User: Which surface of CopZ, a copper chaperone from Alkalibaculum, does this antibody Fv cover?

Target: MKKTRLCIDGIVDKETQDRVIHQLYNMNGIREAQLSSDKQAIEVIYDEKTSSEEINNHLQNNGYKIFK

Starting Fv: VH: EVHLQQSGPELVKPGASVKMSCKTSGYDITRYEFHWMKQSHGKSLEWIGGIRVANNETTYNQKFKVRATLTVGRSSSTAYMDLRSLTSEDSAVYYCVRRYDEGGLREDVWGAGTTVTVSS VL: DIVLTQSPGSLTVSLGQRATISCRASESLLFDGINFFHWYQQKPGQSPKLLIYRGSKLAFGIPARFNGSGSGTDFALTINPVEADDVATYFCQQDFSDPETFGGGTKLEIK

Expert: The heavy chain (HC) lies against the target helix bearing His22, Tyr25 and Asn26 and the loop after it. The light chain (LC) covers the neighbouring strands, around Lys3, Arg31, Glu32 and Ile45. Numbering is sequential along each chain, and residues without an HC or LC label are the target's. All structures and outcomes here are computed, with no binding measurements behind them.

User: The starting Fv is our template, the best design so far. HC Arg52 hydrogen-bonds to the Tyr25 backbone, and the LC Asp95 backbone to Arg31. How does HC R52D + LC D95Y compare?

Expert: It is predicted to bind far worse, with no reliable pose. Aspartate cannot donate arginine's hydrogen bond, a plausible cost, though either mutation could be responsible.

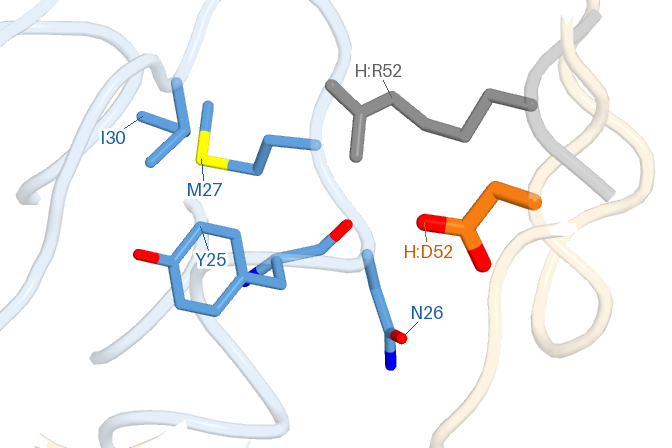
HC R52D near target Tyr25 and Asn26, with the old side chain gray, the new one orange and target residues blue. The close-ups each come from a single predicted structure, whose polar contacts are dashed; only those that persist from model to model count as bonds in the text.

User: HC Asn55 and HC Glu57 contact Asn28, HC Glu102 rests on Tyr25, and the HC Gly104 backbone bonds to Glu32. How does affinity change with HC N55Y + E57H + E102V + G104T?

Expert: Predicted affinity falls, and the pose is uncertain. Branched side chains may strain CDR-H3, but no single mutation can be blamed.

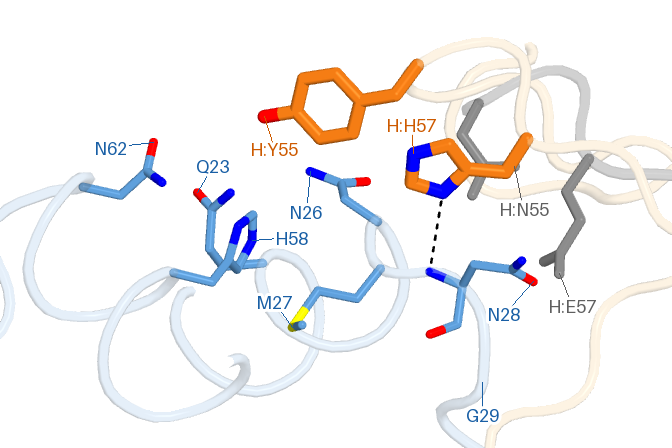
HC N55Y + E57H near target Asn26, Met27 and Asn28.

User: HC Asn55 hydrogen-bonds to Asn28, while LC Phe96 touches Met1 and bonds to Arg31 through its backbone. Which way does HC N55D + LC F96A shift affinity?

Expert: Sharply downward, the prediction says, with no dependable placement. Losing a side-chain donor or an aromatic ring could each matter.

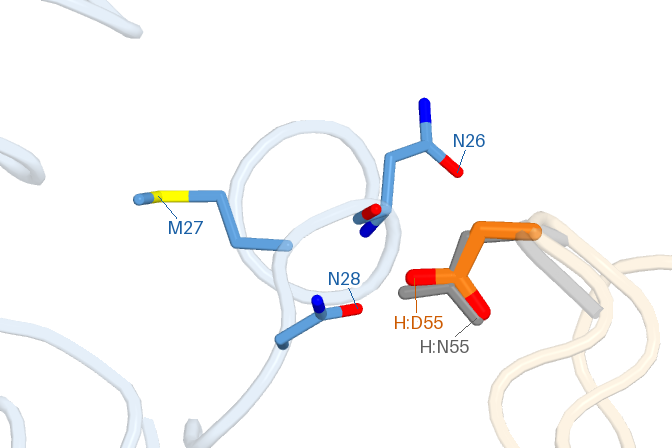
HC N55D, laid onto the template's pose, near target Asn26 and Asn28.

User: LC Phe31 covers Met1, Lys2 and Ile45, and LC Phe36 touches Met1. HC Thr30 grazes His22, and LC Asp98 grazes Lys49. Does HC T30Q + LC F31Y + F36V + D98A reinforce the interaction?

Expert: No, it is likely badly undermined, and no clear pose emerges. Altering both rings may disturb packing on the strands, though the other mutations could contribute.

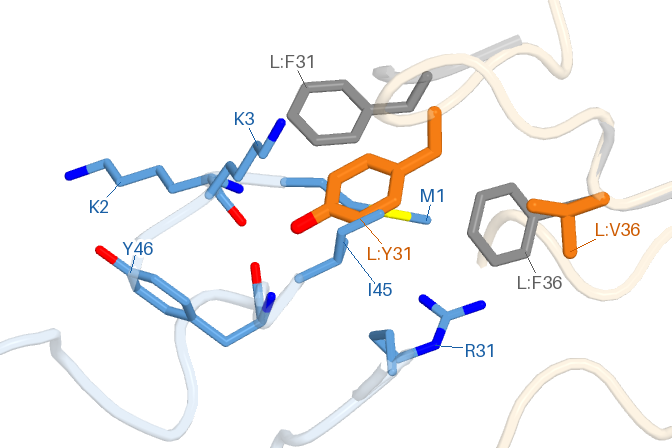
LC F31Y + F36V, laid onto the template's pose, near target Met1, Lys2 and Ile45.

User: How does LC F31L alone compare, replacing the ring against Met1, Lys2 and Ile45?

Expert: It is expected to bind far worse, without a settled pose. Leucine is also hydrophobic, so the size or flat shape of phenylalanine probably matters.

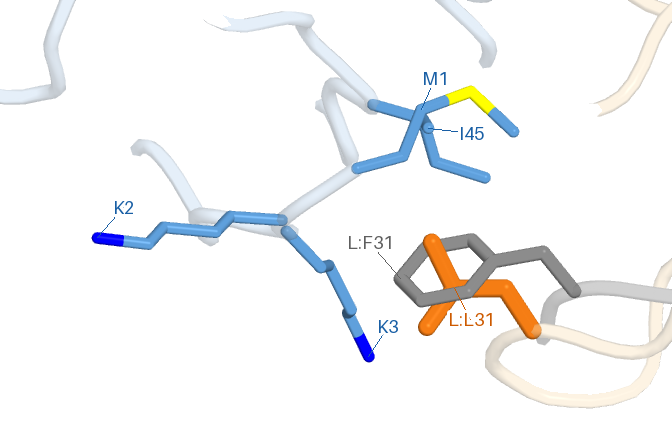
LC F31L beside target Met1, Lys2 and Ile45.

User: HC Arg31 lies on His22, HC Gly104 and LC Arg54 engage Glu32, and LC Phe96 meets Met1 and Arg31. What follows from HC R31L + G104N + LC R54K + F96D?

Expert: Predicted affinity drops steeply, leaving no trustworthy pose. An aromatic contact is removed and a salt bridge altered together, so the cause is unresolved.

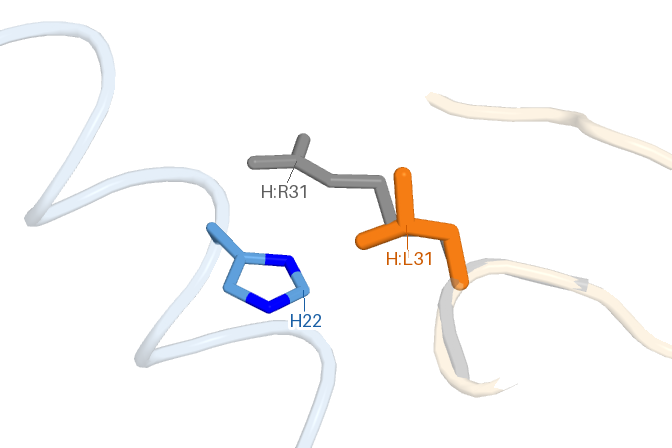
HC R31L, laid onto the template's pose, beside target His22.

User: Which way does LC F31W move affinity, at that contact with Met1, Lys2 and Ile45?

Expert: Far downward in the prediction, again without a credible pose. Smaller and larger replacements both lose, suggesting a close fit around phenylalanine.

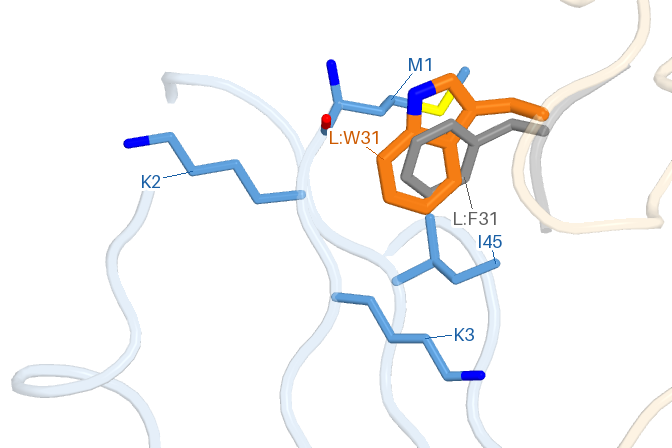
LC F31W beside target Met1, Lys2 and Ile45.

User: HC Asn55 bonds to Asn28, and LC Phe36 leans on Met1. Is binding reinforced by HC N55V + LC F36I?

Expert: No, it is likely much weakened, and the placement is unclear. A polar contact and a ring go together, and their effects cannot be separated.

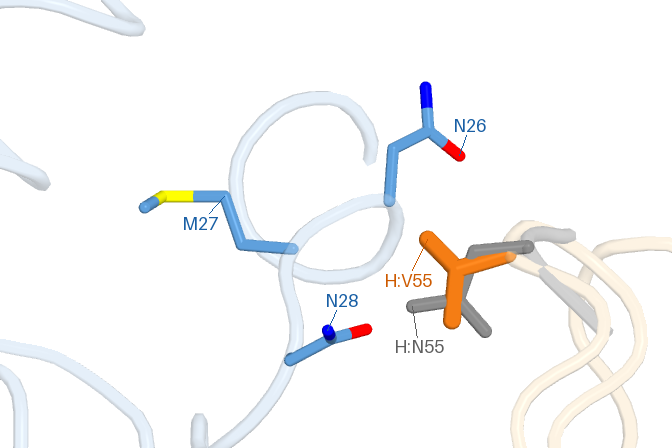
HC N55V, laid onto the template's pose, near target Asn26 and Asn28.

User: HC Arg52 donates a hydrogen bond to the Tyr25 backbone. How does HC R52K compare?

Expert: It is predicted to bind better and becomes the template. Lysine keeps that bond and adds packing against Asn26, Met27 and Asn28, although HC Gly104 loses its bond to Glu32. The slimmer cation probably fits better among the carbonyls at the helix end.

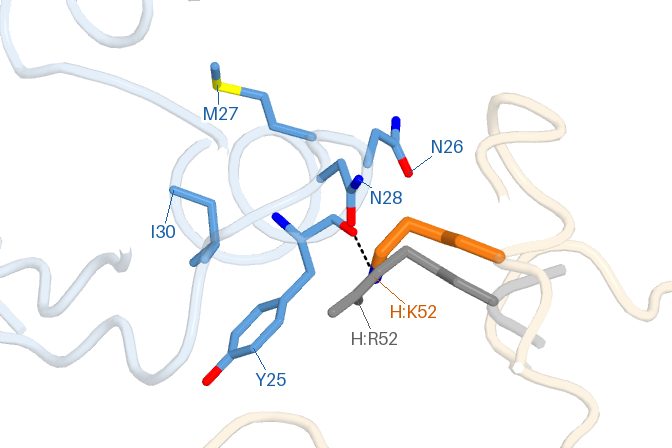
HC R52K beside target Tyr25, Asn26, Met27 and Asn28.

User: HC Arg31 now both packs against His22 and hydrogen-bonds to it. What does HC R31Y do?

Expert: Predicted affinity falls. Tyrosine keeps the packing without the hydrogen bond, and HC Gly103 loses its bond to Tyr25. Those losses may outweigh bonds gained elsewhere in this template.

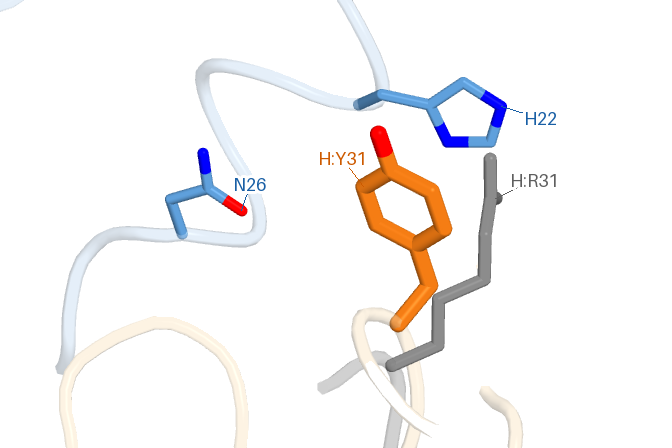
HC R31Y beside target His22 and Asn26.

User: HC Asn55 bonds to the Asn26 backbone, and HC Glu102 sits on Tyr25. Which direction does HC N55V + E102M take affinity?

Expert: Neither; affinity is likely about unchanged, and the template stays. Methionine spreads over Tyr25, Ile30, Glu32 and Ala33, while valine only brushes the loop and HC Arg31 leaves His22. Gains and losses may cancel.

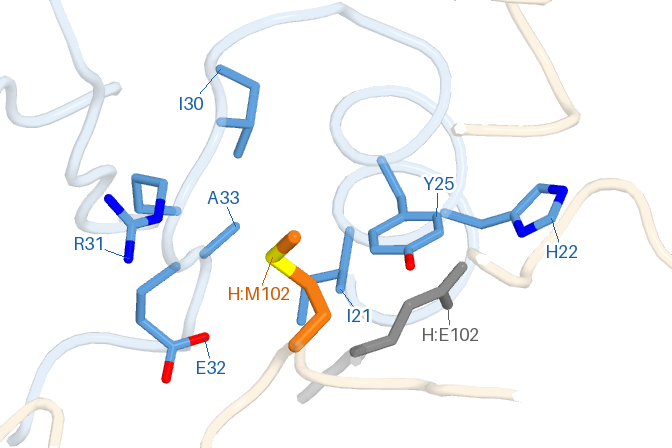
HC E102M near target Tyr25, Ile30, Glu32 and Ala33.

User: HC Arg31 holds His22, HC Asp101 skims Tyr25, HC Glu102 lies against it, and LC Leu30 has no steady contact. Does HC R31Y + D101N + E102M + LC L30E reinforce binding?

Expert: Yes, it is likely reinforced, and all four mutations enter the template. HC Met102 packs against Ile21, His22 and Tyr25, HC Tyr31 touches His22, and HC Glu33 gains a hydrogen bond to Tyr25. HC Asn101 makes only glancing contact, and LC Glu30 nothing steady. Removing two CDR-H3 charges near a largely nonpolar patch may help, but the credit belongs to the combination.

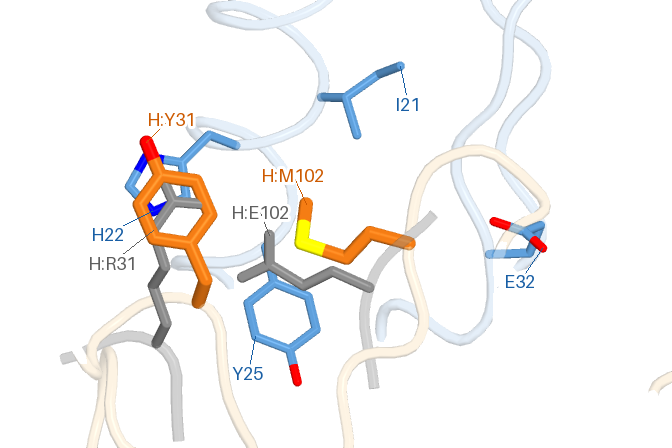
HC E102M + R31Y near target Ile21, His22 and Tyr25.

User: HC Glu33 and HC Lys52 touch Tyr25, the lysine also bonding to the Met27 backbone. HC Met102 covers Ile21, His22 and Tyr25, while HC Leu105 has no lasting contact. How does HC E33S + K52R + M102L + L105I compare?

Expert: It is predicted to bind worse. Serine hardly reaches Tyr25, leucine trades His22 for Glu32, arginine bonds to the Tyr25 and Ile30 backbones, and isoleucine stays clear. The result fits the earlier preference for lysine without isolating it.

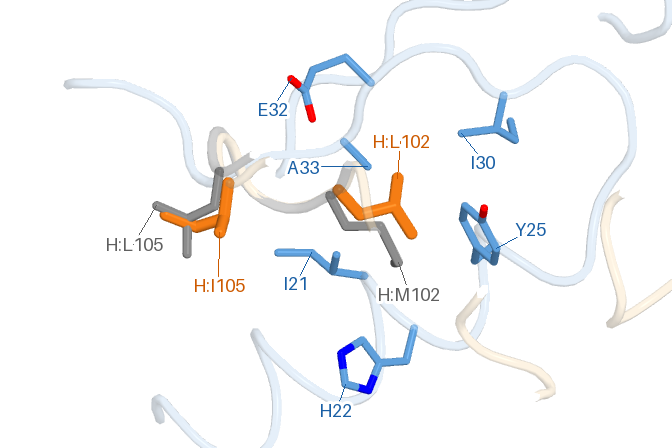
HC M102L + L105I with target Ile21, Tyr25 and Glu32.

User: What about HC E33S alone, where glutamate packs and hydrogen-bonds with Tyr25?

Expert: Predicted affinity holds steady, so the template stands. Serine makes a backbone-mediated bond with Tyr25. The carboxylate seems dispensable, which points to the other mutations in the previous step.

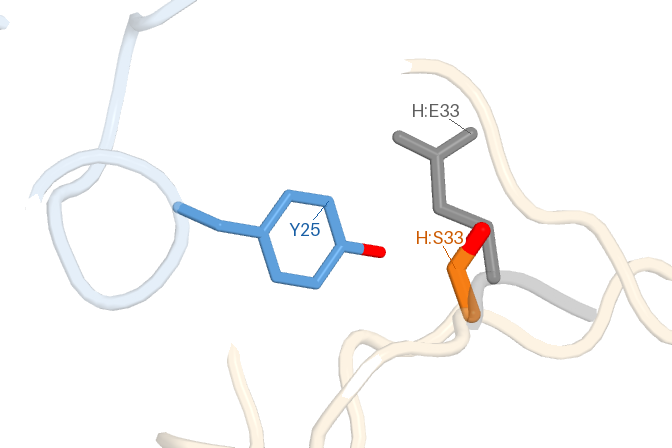
HC E33S beside target Tyr25.

User: HC Ala54 touches Asn26, and LC Phe36 started out against Met1. Which way does HC A54Y + LC F36H shift affinity?

Expert: Upward; affinity likely rises, and both mutations join the template. The pose shifts, with LC His36 hydrogen-bonding to Glu32 and Glu43 and packing against Ile45. HC Tyr54 lies on Asn26, and HC Tyr31 gains Tyr25 as HC Glu33 leaves it. A polar ring plausibly suits this acidic patch, though neither mutation is tested alone.

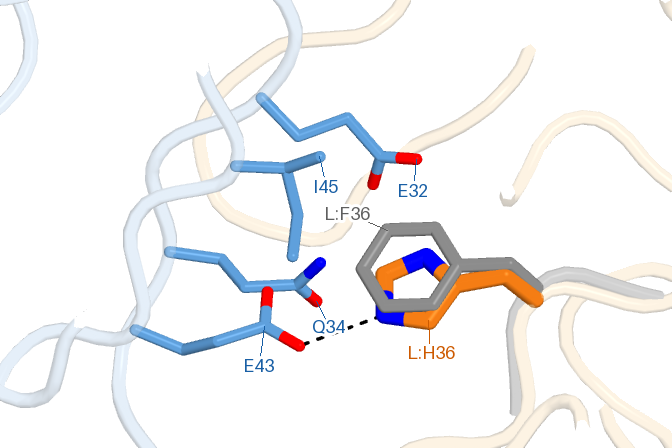
LC F36H, with the old binder laid onto the new pose, near target Glu32, Glu43 and Ile45.

User: HC Tyr54 packs against Asn26. Does HC Y54N reinforce the interaction?

Expert: No, it is likely severely undermined. Asparagine hydrogen-bonds to Asn26 and touches Tyr25, while LC Asp32 loses contact with Glu43. The contacts hardly explain so large a drop, but this pose may depend on the ring's broad surface.

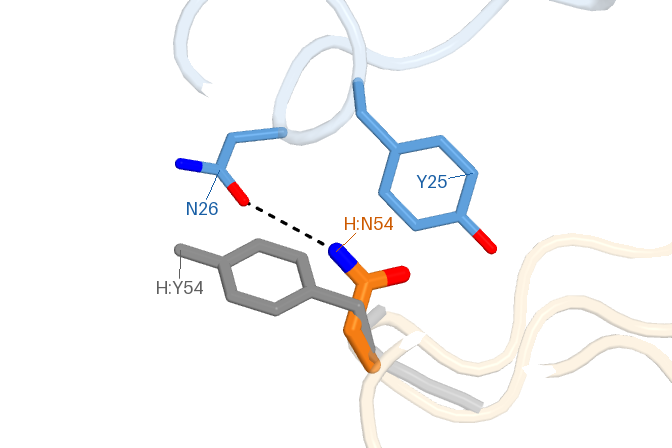
HC Y54N beside target Tyr25 and Asn26.

User: HC Asn55 now just brushes Asn26, Met27 and Asn28, and LC Gly33 is barely in reach of Ser37. How does HC N55V + LC G33E compare?

Expert: It is predicted to bind far worse, with no convincing pose. Glutamate might crowd CDR-L1 or repel nearby target acids. Valine was tolerated once, but with another partner and pose, so it remains suspect too.

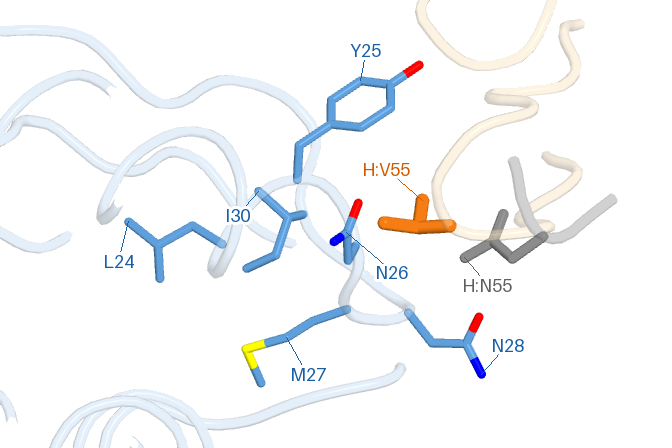
HC N55V, laid onto the template's pose, near target Asn26, Met27 and Asn28.

User: Which design comes out best, and what does this target want?

Expert: The best carries HC R31Y + R52K + A54Y + D101N + E102M and LC L30E + F36H. It is predicted to bind far better than the start, with a confidently modelled interface.

Final Fv: VH: EVHLQQSGPELVKPGASVKMSCKTSGYDITYYEFHWMKQSHGKSLEWIGGIKVYNNETTYNQKFKVRATLTVGRSSSTAYMDLRSLTSEDSAVYYCVRRYNMGGLREDVWGAGTTVTVSS VL: DIVLTQSPGSLTVSLGQRATISCRASESLEFDGINHFHWYQQKPGQSPKLLIYRGSKLAFGIPARFNGSGSGTDFALTINPVEADDVATYFCQQDFSDPETFGGGTKLEIK

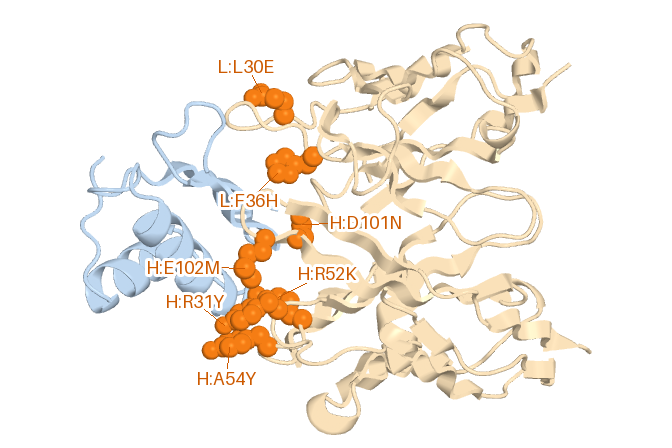
The final complex, with the target pale blue, the binder pale orange and side chains that differ from the start as orange spheres.

On the helix side, the predictions favor HC Lys52 donating to the backbones of Tyr25, Met27 and Ile30, and HC Tyr54 against Asn26. HC Met102 and HC Tyr31 cover the patch around His22 and Tyr25, though they are favored only in combination.

On the strands, they favor LC Phe31, finally against Lys3, Thr4 and Glu43, and, alongside HC Tyr54, the polar ring of LC His36 by Glu32 and Glu43. Modelled salt bridges complete the interface: LC Arg54 with Glu32, LC Asp32 with Arg5, LC Asp98 with Arg31, and HC Glu57 with Lys49.

The predictions argue against resizing LC Phe31, shrinking HC Tyr54 to asparagine or restoring HC Arg52. More tentatively, since these mutations come only in groups, they disfavor an acid at HC 52, aliphatic residues at LC 36, and replacing LC Phe96, LC Gly33 or HC Gly104.